# Fitting an antibody to the helical face of a DUF2218 protein

The surface in question is mostly helix, bordered by loops and a little strand, and it mixes charged side chains with hydrophobic ones. It belongs to a DUF2218 domain-containing protein from Microvirga, and our binder is an antibody Fv. None of these antibodies has been made or assayed, so every structure and binding effect is a prediction.

Target sequence: MAALRSEASVGTLVPDRYLAQLCQHLSREVTATYSGREGRAEFGFGQCKLQTGRRALMLVVEAEDENSLARVQHIVSSYLKRSMWREKPTINWIRKSD

Starting antibody: VH: EVQLLESGGGLVQPGGSLRLSCAASGFTISSYEMSWVRQAPGKGLEWVSSISARLGFTYYADSVKGRFTISRDNSKNTLYLQMNSLRAEDTAVYYCARANPPSRGLGFPMDVWGQGTTVTVSS VL: QAVLTQPASLSASPGASASLTCTLRSGVSLRHRSVYWYQQKPGSPPQYLLRYYSDSVKQQGSGVPSRFSGSKDASANAGILLISGLQSEDEADYYCMILYNLLSVFGGGTKLTVL

Folding the sequences together gives this model.
Amino acid sequence: MAALRSEASVGTLVPDRYLAQLCQHLSREVTATYSGREGRAEFGFGQCKLQTGRRALMLVVEAEDENSLARVQHIVSSYLKRSMWREKPTINWIRKSD
Amino acid sequence: EVQLLESGGGLVQPGGSLRLSCAASGFTISSYEMSWVRQAPGKGLEWVSSISARLGFTYYADSVKGRFTISRDNSKNTLYLQMNSLRAEDTAVYYCARANPPSRGLGFPMDVWGQGTTVTVSS
Amino acid sequence: QAVLTQPASLSASPGASASLTCTLRSGVSLRHRSVYWYQQKPGSPPQYLLRYYSDSVKQQGSGVPSRFSGSKDASANAGILLISGLQSEDEADYYCMILYNLLSVFGGGTKLTVL
Repeated sequence: MAALRSEASVGTLVPDRYLAQLCQHLSREVTATYSGREGRAEFGFGQCKLQTGRRALMLVVEAEDENSLARVQHIVSSYLKRSMWREKPTINWIRKSD
Repeated sequence: EVQLLESGGGLVQPGGSLRLSCAASGFTISSYEMSWVRQAPGKGLEWVSSISARLGFTYYADSVKGRFTISRDNSKNTLYLQMNSLRAEDTAVYYCARANPPSRGLGFPMDVWGQGTTVTVSS
Repeated sequence: QAVLTQPASLSASPGASASLTCTLRSGVSLRHRSVYWYQQKPGSPPQYLLRYYSDSVKQQGSGVPSRFSGSKDASANAGILLISGLQSEDEADYYCMILYNLLSVFGGGTKLTVL
């Protein structure tokens, strides 16, 4: 089955810090790991891959259906906003075609 | 063996408050997404609110957002719906439902339903 | 803003088949969404029947007879509940549901009469 995919790029001067914090918070409930500039979270109904850039945290979410994609987006956004509370980020998910 | 039992329904005046309870047995409530679904007399089903498994994210229908609060008490294995600022259109039978957790990320059927509790809002 | 439309009523004879439709409006495609079906008899809570995403991704509810099946009509953007070999106990209200924007959305329901 083809996976649905969305991406977001969240501007920050400390992308490594937020990648680590997000993966640490998620690991309390799901399989989430990180190493260096990359991270991964597996929700069962979908997944999120994370990668740091120079001034951004890059997010790729995938799932097999629309509801699952929306759930992963919501979970990742909620935790990231909590971690980045001082920056008050707006996270814009962009749907990617096949 | 898996059962849901709603309680707390009754007659209340407009603007009043009521708290519904849903006691779960045969399973651990925090392991499942739990929902409230209501049905006005002679009408169809209307989803009201859900709380997600484990992480506890809450979701509300626009018609109740800001007035209703879903919560759970894991030590009592019980789901709650706090209803404030009640209106005549909130009159309905309120069902508690359990959504089966996904094994492959493909959805959450409401596979167990309670018997419902009746809320009547009138002067 | 998703709206699921179901015909208000449908009649069919015992032993025949009934095809209940559930049409999604508002420019939202069912292509990547599961359609859930529930049965409700008077005075009782709803009961889960089945979920259909595709022929390879579907689920029958516990204890639900195989004569109940789901499908989709892509050209009509509709889910379909097929009940074959109709029995008198199949007389009930039938609701479809989808998940949209983290919300559960029910159709208005179809009353099936078995004559």

Antibody residues carry HC (heavy chain) or LC (light chain) and are numbered sequentially along each chain. Residues without either label are the target's. Each trial modifies the current lead, initially the starting antibody.

## Trial 1: HC Y59W

Problem: If we make HC Y59W, do we lose predicted affinity?

Solution: Yes, predicted affinity falls. Tryptophan replaces a CDR-H2 phenol with a larger double ring. Neither the start nor this variant can be placed reliably on the target, so contacts cannot explain the loss.

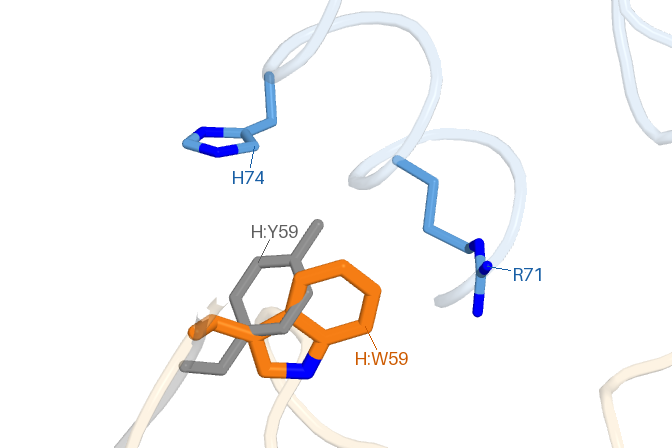
HC Y59W near target Arg71 and His74, with the old side chain gray, the new one orange and target residues blue. The close-ups each come from a single predicted structure, whose polar contacts are dashed; a bond that most other predictions lack is treated as absent in the text.

## Trial 2: HC R104P + LC L99E

Problem: Is there any binding benefit from HC R104P + LC L99E?

Solution: None, the pair is a predicted liability. CDR-H3 trades a positive charge for rigid proline, while CDR-L3 gains a negative charge. The binding geometry remains uncertain, and we cannot blame either mutation individually.

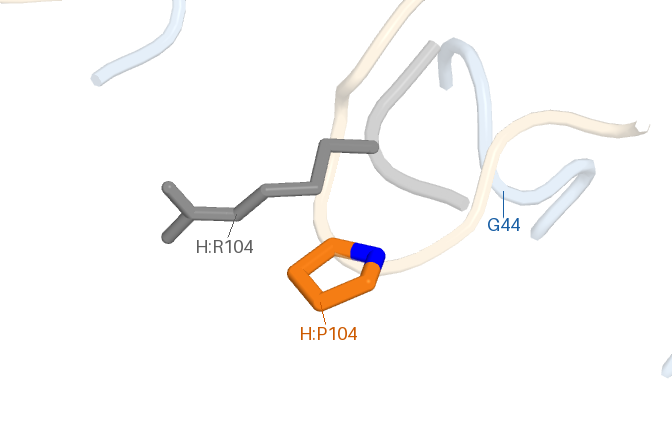
HC R104P beside target Gly44.

## Trial 3: HC E33W

Problem: Would HC E33W be expected to bind more weakly than the current lead, or more strongly?

Solution: More weakly, the prediction says. An acid in CDR-H1 becomes a bulky aromatic. With no dependable complex for either version, the cause stays open, and we keep the starting antibody.

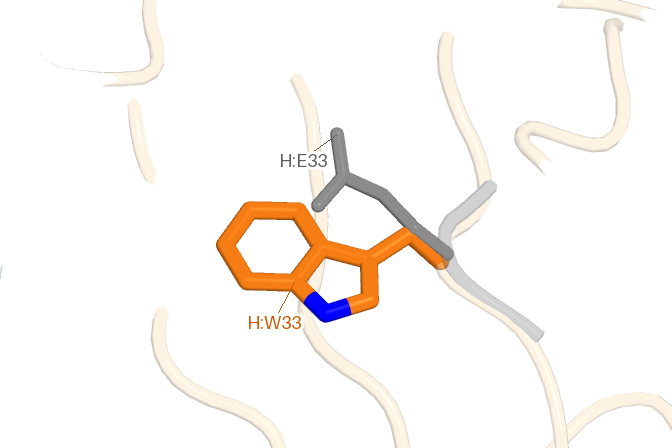
HC E33W, with the old binder laid onto the new pose and no target residue near enough to draw.

## Trial 4: LC V57N

Problem: How would you characterise the effect of LC V57N on binding?

Solution: Strongly favourable: predicted binding improves greatly, and this becomes the current lead. The antibody now has a well-defined position on the target, with LC Asn57 in CDR-L2 just grazing target Glu64. A polar amide may suit that acidic neighbour better than valine does, though so faint a contact hardly explains so large a gain.

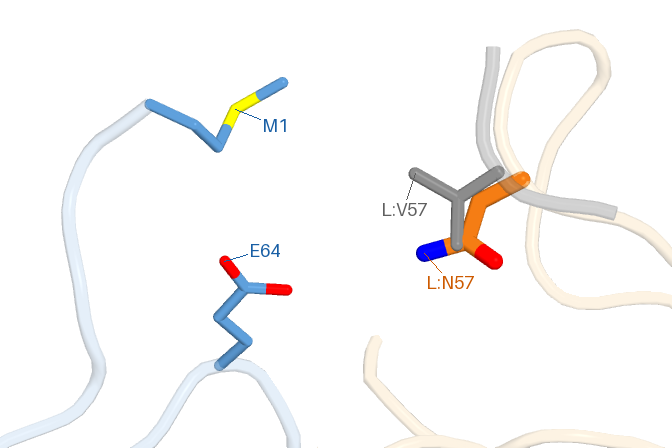
LC V57N with target Met1 and Glu64.

## Trial 5: LC L102F

Problem: Does making LC L102F cost us predicted affinity?

Solution: Yes, computed affinity falls sharply. LC Leu102 in CDR-L3 rests against Ala70, Arg71 and His74 on a target helix. With phenylalanine, no reliable complex emerges. The larger, flat ring probably fits poorly where the branched leucine sits.

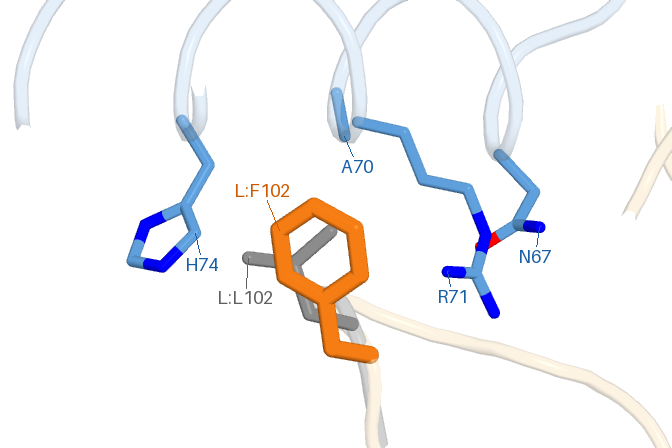
LC L102F among target Asn67, Ala70, Arg71 and His74.

## Trial 6: HC R54H

Problem: Does binding gain anything from HC R54H?

Solution: Nothing, it is a serious predicted liability. HC Arg54 in CDR-H2 lies along target Glu29 and hydrogen-bonds to its backbone. Histidine leaves the antibody's placement uncertain. Being shorter and mostly uncharged, it plausibly makes a poorer partner for this acidic residue.

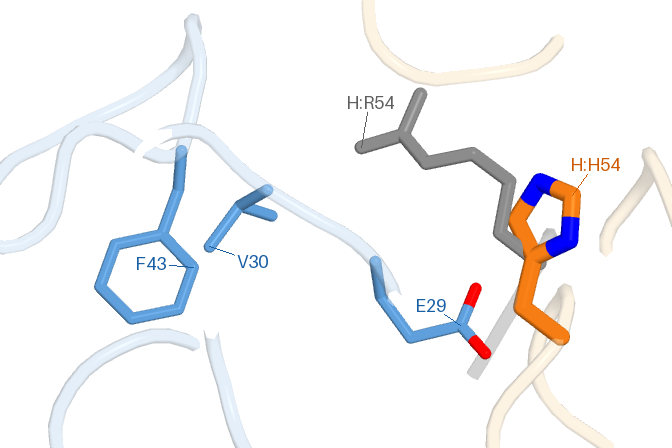
HC R54H near target Glu29, Val30 and Phe43.

## Trial 7: LC H32R

Problem: Should we expect weaker or stronger binding from LC H32R?

Solution: Probably neither, as the two are predicted to be roughly equal. LC His32 in CDR-L1 leans on target Leu4 and Glu66. Arginine leans on Met1 and Leu4 and adds hydrogen bonds to the backbones of Ala2 and Glu64. Both versions bond backbone to backbone with Glu66, which may explain the tolerance. The current lead keeps histidine.

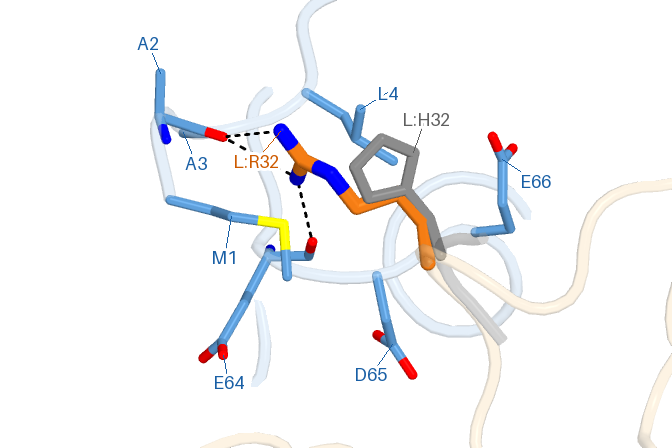
LC H32R with target Met1 through Leu4 and Glu64 through Glu66.

## Trial 8: HC F108Y + LC Y53F

Problem: What effect does HC F108Y + LC Y53F have on binding?

Solution: An unfavourable one: modelled binding suffers. HC Phe108 in CDR-H3 gains a hydroxyl and still sits against target Arg71. LC Tyr53 in CDR-L2 loses its hydroxyl and its hydrogen bond to the Glu64 backbone, while staying against Asp65. The missing bond is a reasonable suspect, but either mutation could be responsible.

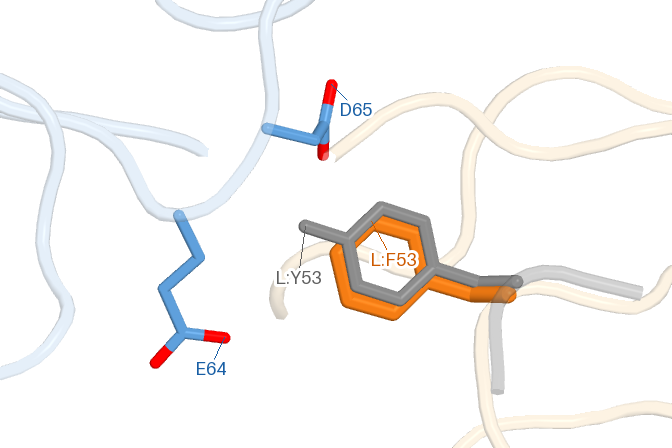
LC Y53F beside target Glu64 and Asp65.

## Trial 9: HC E33L

Problem: If we make HC E33L, does computed affinity drop?

Solution: Yes, the predicted drop is steep. HC Glu33 forms a salt bridge with target Arg71, and the leucine variant has no trustworthy placement. Losing the charge pair is the likely cause. That would also fit the setback with tryptophan in trial 3.

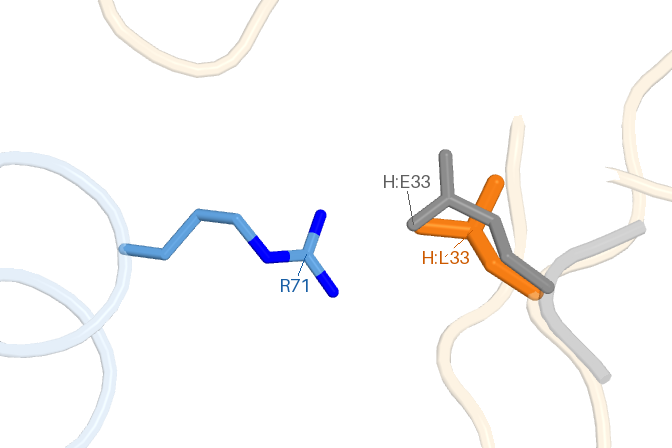
HC E33L and target Arg71, with the variant laid onto the earlier design's pose.

## Trial 10: LC L99A

Problem: Any binding benefit from LC L99A?

Solution: None, it is predicted to do harm. LC Leu99 in CDR-L3 presses against target Asn67, and so does the alanine that replaces it. Since the partner is unchanged, the contacts offer no clear explanation.

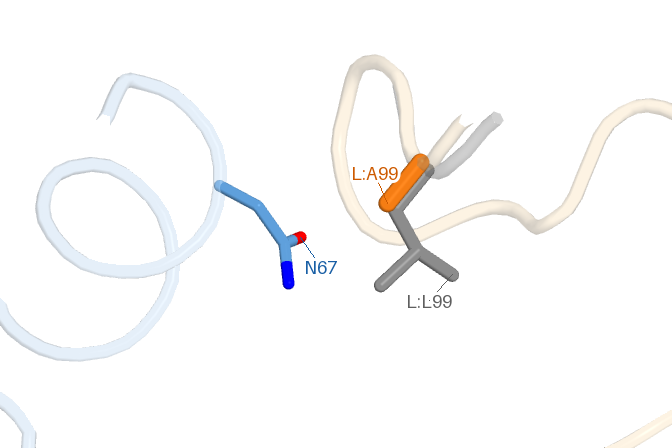
LC L99A next to target Asn67.

## Trial 11: HC R104N + LC Y53K

Problem: Is HC R104N + LC Y53K predicted to be a weaker binder than the current lead, or a stronger one?

Solution: Much weaker, by prediction. In the current lead, both positions engage target Glu64: HC Arg104 through a salt bridge, and LC Tyr53 through a hydrogen bond to its backbone. The tyrosine also rests on Asp65. The variant cannot be positioned with confidence, perhaps because two holds on one loop change at once.

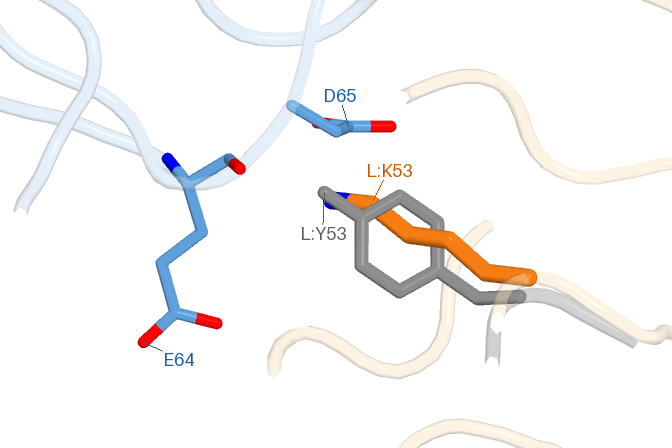
LC Y53K with target Glu64 and Asp65, the variant overlaid on the earlier design's pose.

## Trial 12: LC L99G

Problem: How does LC L99G affect binding to the target?

Solution: Favourably: predicted binding improves, and the mutation joins LC V57N in the current lead. Glycine only brushes target Asn67, where leucine makes fuller contact. Size alone cannot be the reason, because alanine does worse than leucine. Glycine's unusual backbone freedom may let CDR-L3 take a more suitable shape.

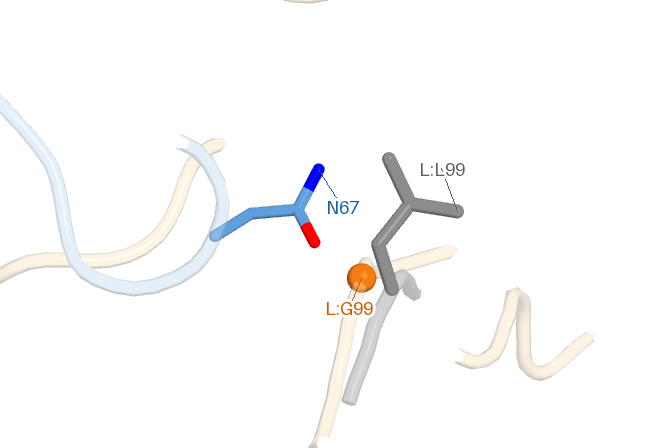
LC L99G next to target Asn67.

## Trial 13: HC F57W

Problem: Do we give up predicted affinity with HC F57W?

Solution: Yes, modelled affinity falls a long way. HC Phe57 in CDR-H2 nestles against target His74, Ile75, Ser78 and Tyr79. Tryptophan keeps the last three but loses His74. Its larger rigid ring may sit awkwardly on this helix.

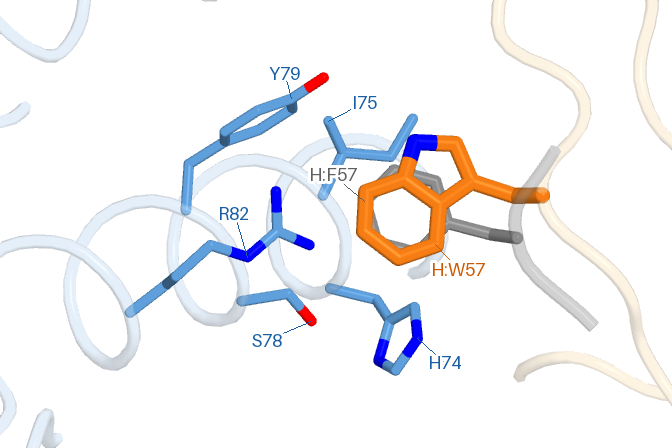
HC F57W against target His74, Ile75, Ser78, Tyr79 and Arg82.

## Trial 14: HC S103N + LC Y100G

Problem: Does HC S103N + LC Y100G bring any binding benefit?

Solution: None, the pair is a major predicted liability. HC Ser103 in CDR-H3 has no consistent target partner, and LC Tyr100 in CDR-L3 only skims Asn67, yet the variant lacks a well-defined complex. Such sparse contacts do not explain the loss. Altered loop shape is one possibility.

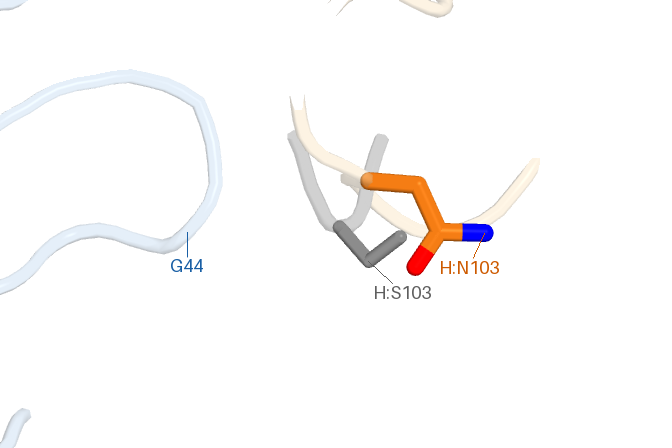
HC S103N near target Gly44.

## Trial 15: HC F57K + LC Y53I

Problem: Would you expect HC F57K + LC Y53I to weaken binding or strengthen it?

Solution: Probably neither, since computed binding is about equal, and the current lead stays. HC Lys57 makes only glancing contact with target His74 and Ser78, giving up phenylalanine's broad packing. LC Ile53 loses the hydrogen bond to Glu64 and just reaches that residue and Asp65.

Elsewhere, HC Tyr59 comes away from target His74 and HC Pro102 from target Phe45, while LC Ser34 gains a hydrogen bond to Asp65. That bond may offset some losses. In this combination at least, neither aromatic ring appears indispensable.

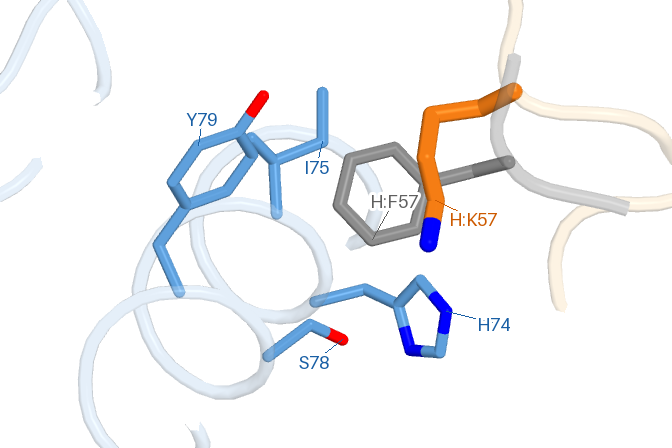
HC F57K with target His74, Ile75, Ser78 and Tyr79.

## Trial 16: HC L55Y + HC R104L

Problem: How would you describe the effect of HC L55Y + HC R104L?

Solution: Very unfavourable: predicted binding suffers badly. HC Leu55 in CDR-H2 tucks among target Leu26, Glu29, Phe43, Ile75 and Tyr79, while HC Arg104 now only grazes Gly44 and Glu64. The variant has no dependable placement. Tyrosine may overfill the largely hydrophobic pocket, although the lost arginine could matter too.

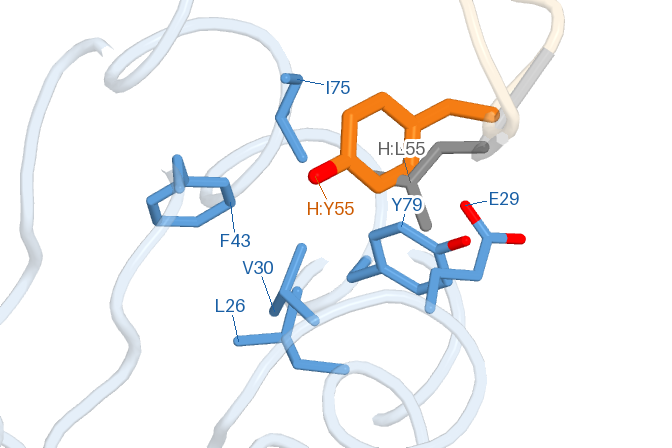
HC L55Y among target Leu26, Glu29, Val30, Phe43, Ile75 and Tyr79.

## Trial 17: LC S34T + LC L103G

Problem: If we make LC S34T + LC L103G, do we lose predicted affinity?

Solution: No, the predicted gain is large, and both mutations enter the current lead. LC Ser34 in CDR-L1 scarcely meets target Asp65, whereas threonine hydrogen-bonds to it through both backbone and side chain. LC Leu103 in CDR-L3 has no steady partner, whereas the glycine backbone bonds to Asn67.

The LC Tyr100 backbone also gains a bond to Asn67, and LC Tyr53 shifts its packing from Asp65 to Glu64. HC Tyr59 settles against target Arg71 as HC Phe108 leaves it. The new hydrogen bonds plausibly drive the gain, but we cannot divide the credit between the mutations.

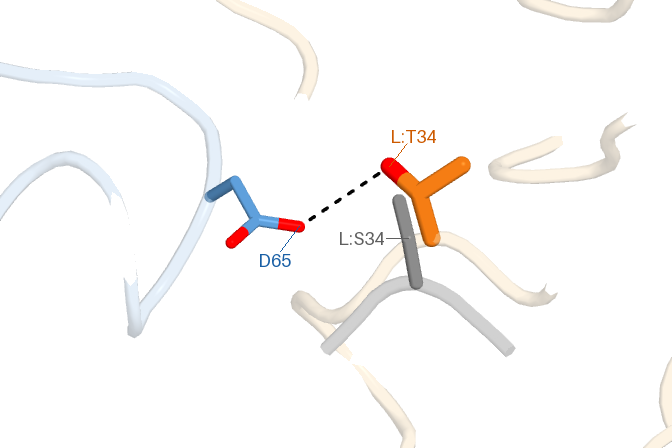
LC S34T beside target Asp65.

## The resulting design

The best design overall carries LC S34T + LC V57N + LC L99G + LC L103G, with the heavy chain unchanged. It is predicted to bind far better than the start, through a confidently modelled interface.

Final antibody: VH: EVQLLESGGGLVQPGGSLRLSCAASGFTISSYEMSWVRQAPGKGLEWVSSISARLGFTYYADSVKGRFTISRDNSKNTLYLQMNSLRAEDTAVYYCARANPPSRGLGFPMDVWGQGTTVTVSS VL: QAVLTQPASLSASPGASASLTCTLRSGVSLRHRTVYWYQQKPGSPPQYLLRYYSDSNKQQGSGVPSRFSGSKDASANAGILLISGLQSEDEADYYCMIGYNLGSVFGGGTKLTVL

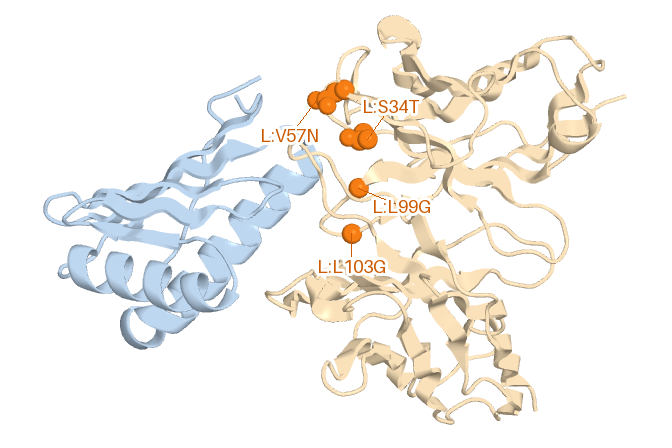
The whole final complex, with the target pale blue, the binder pale orange and side chains that differ from the start as orange spheres.

## What this target wants

Along target Glu64 to Asn67, the predictions favour hydrogen bonding. Compact polar side chains suit the acidic residues, with LC Asn57 meeting Glu64 and LC Thr34 meeting Asp65. Target Asn67 is held by the backbone of CDR-L3, where the best design has glycine at LC positions 99 and 103.

On the helices, the predictions favour complementary charge and moderately sized hydrophobic groups. HC Glu33 pairs with target Arg71, and HC Arg54 lies against target Glu29. HC Leu55, HC Phe57 and LC Leu102 supply much of the packing, while HC Pro102 and HC Phe108 cover target Phe45.

The predictions argue against removing either of those charges or putting larger rings at HC position 57 or LC position 102. Extra bulk at HC Leu55 and replacement of HC Arg104 also look risky, though that evidence comes only from paired mutations.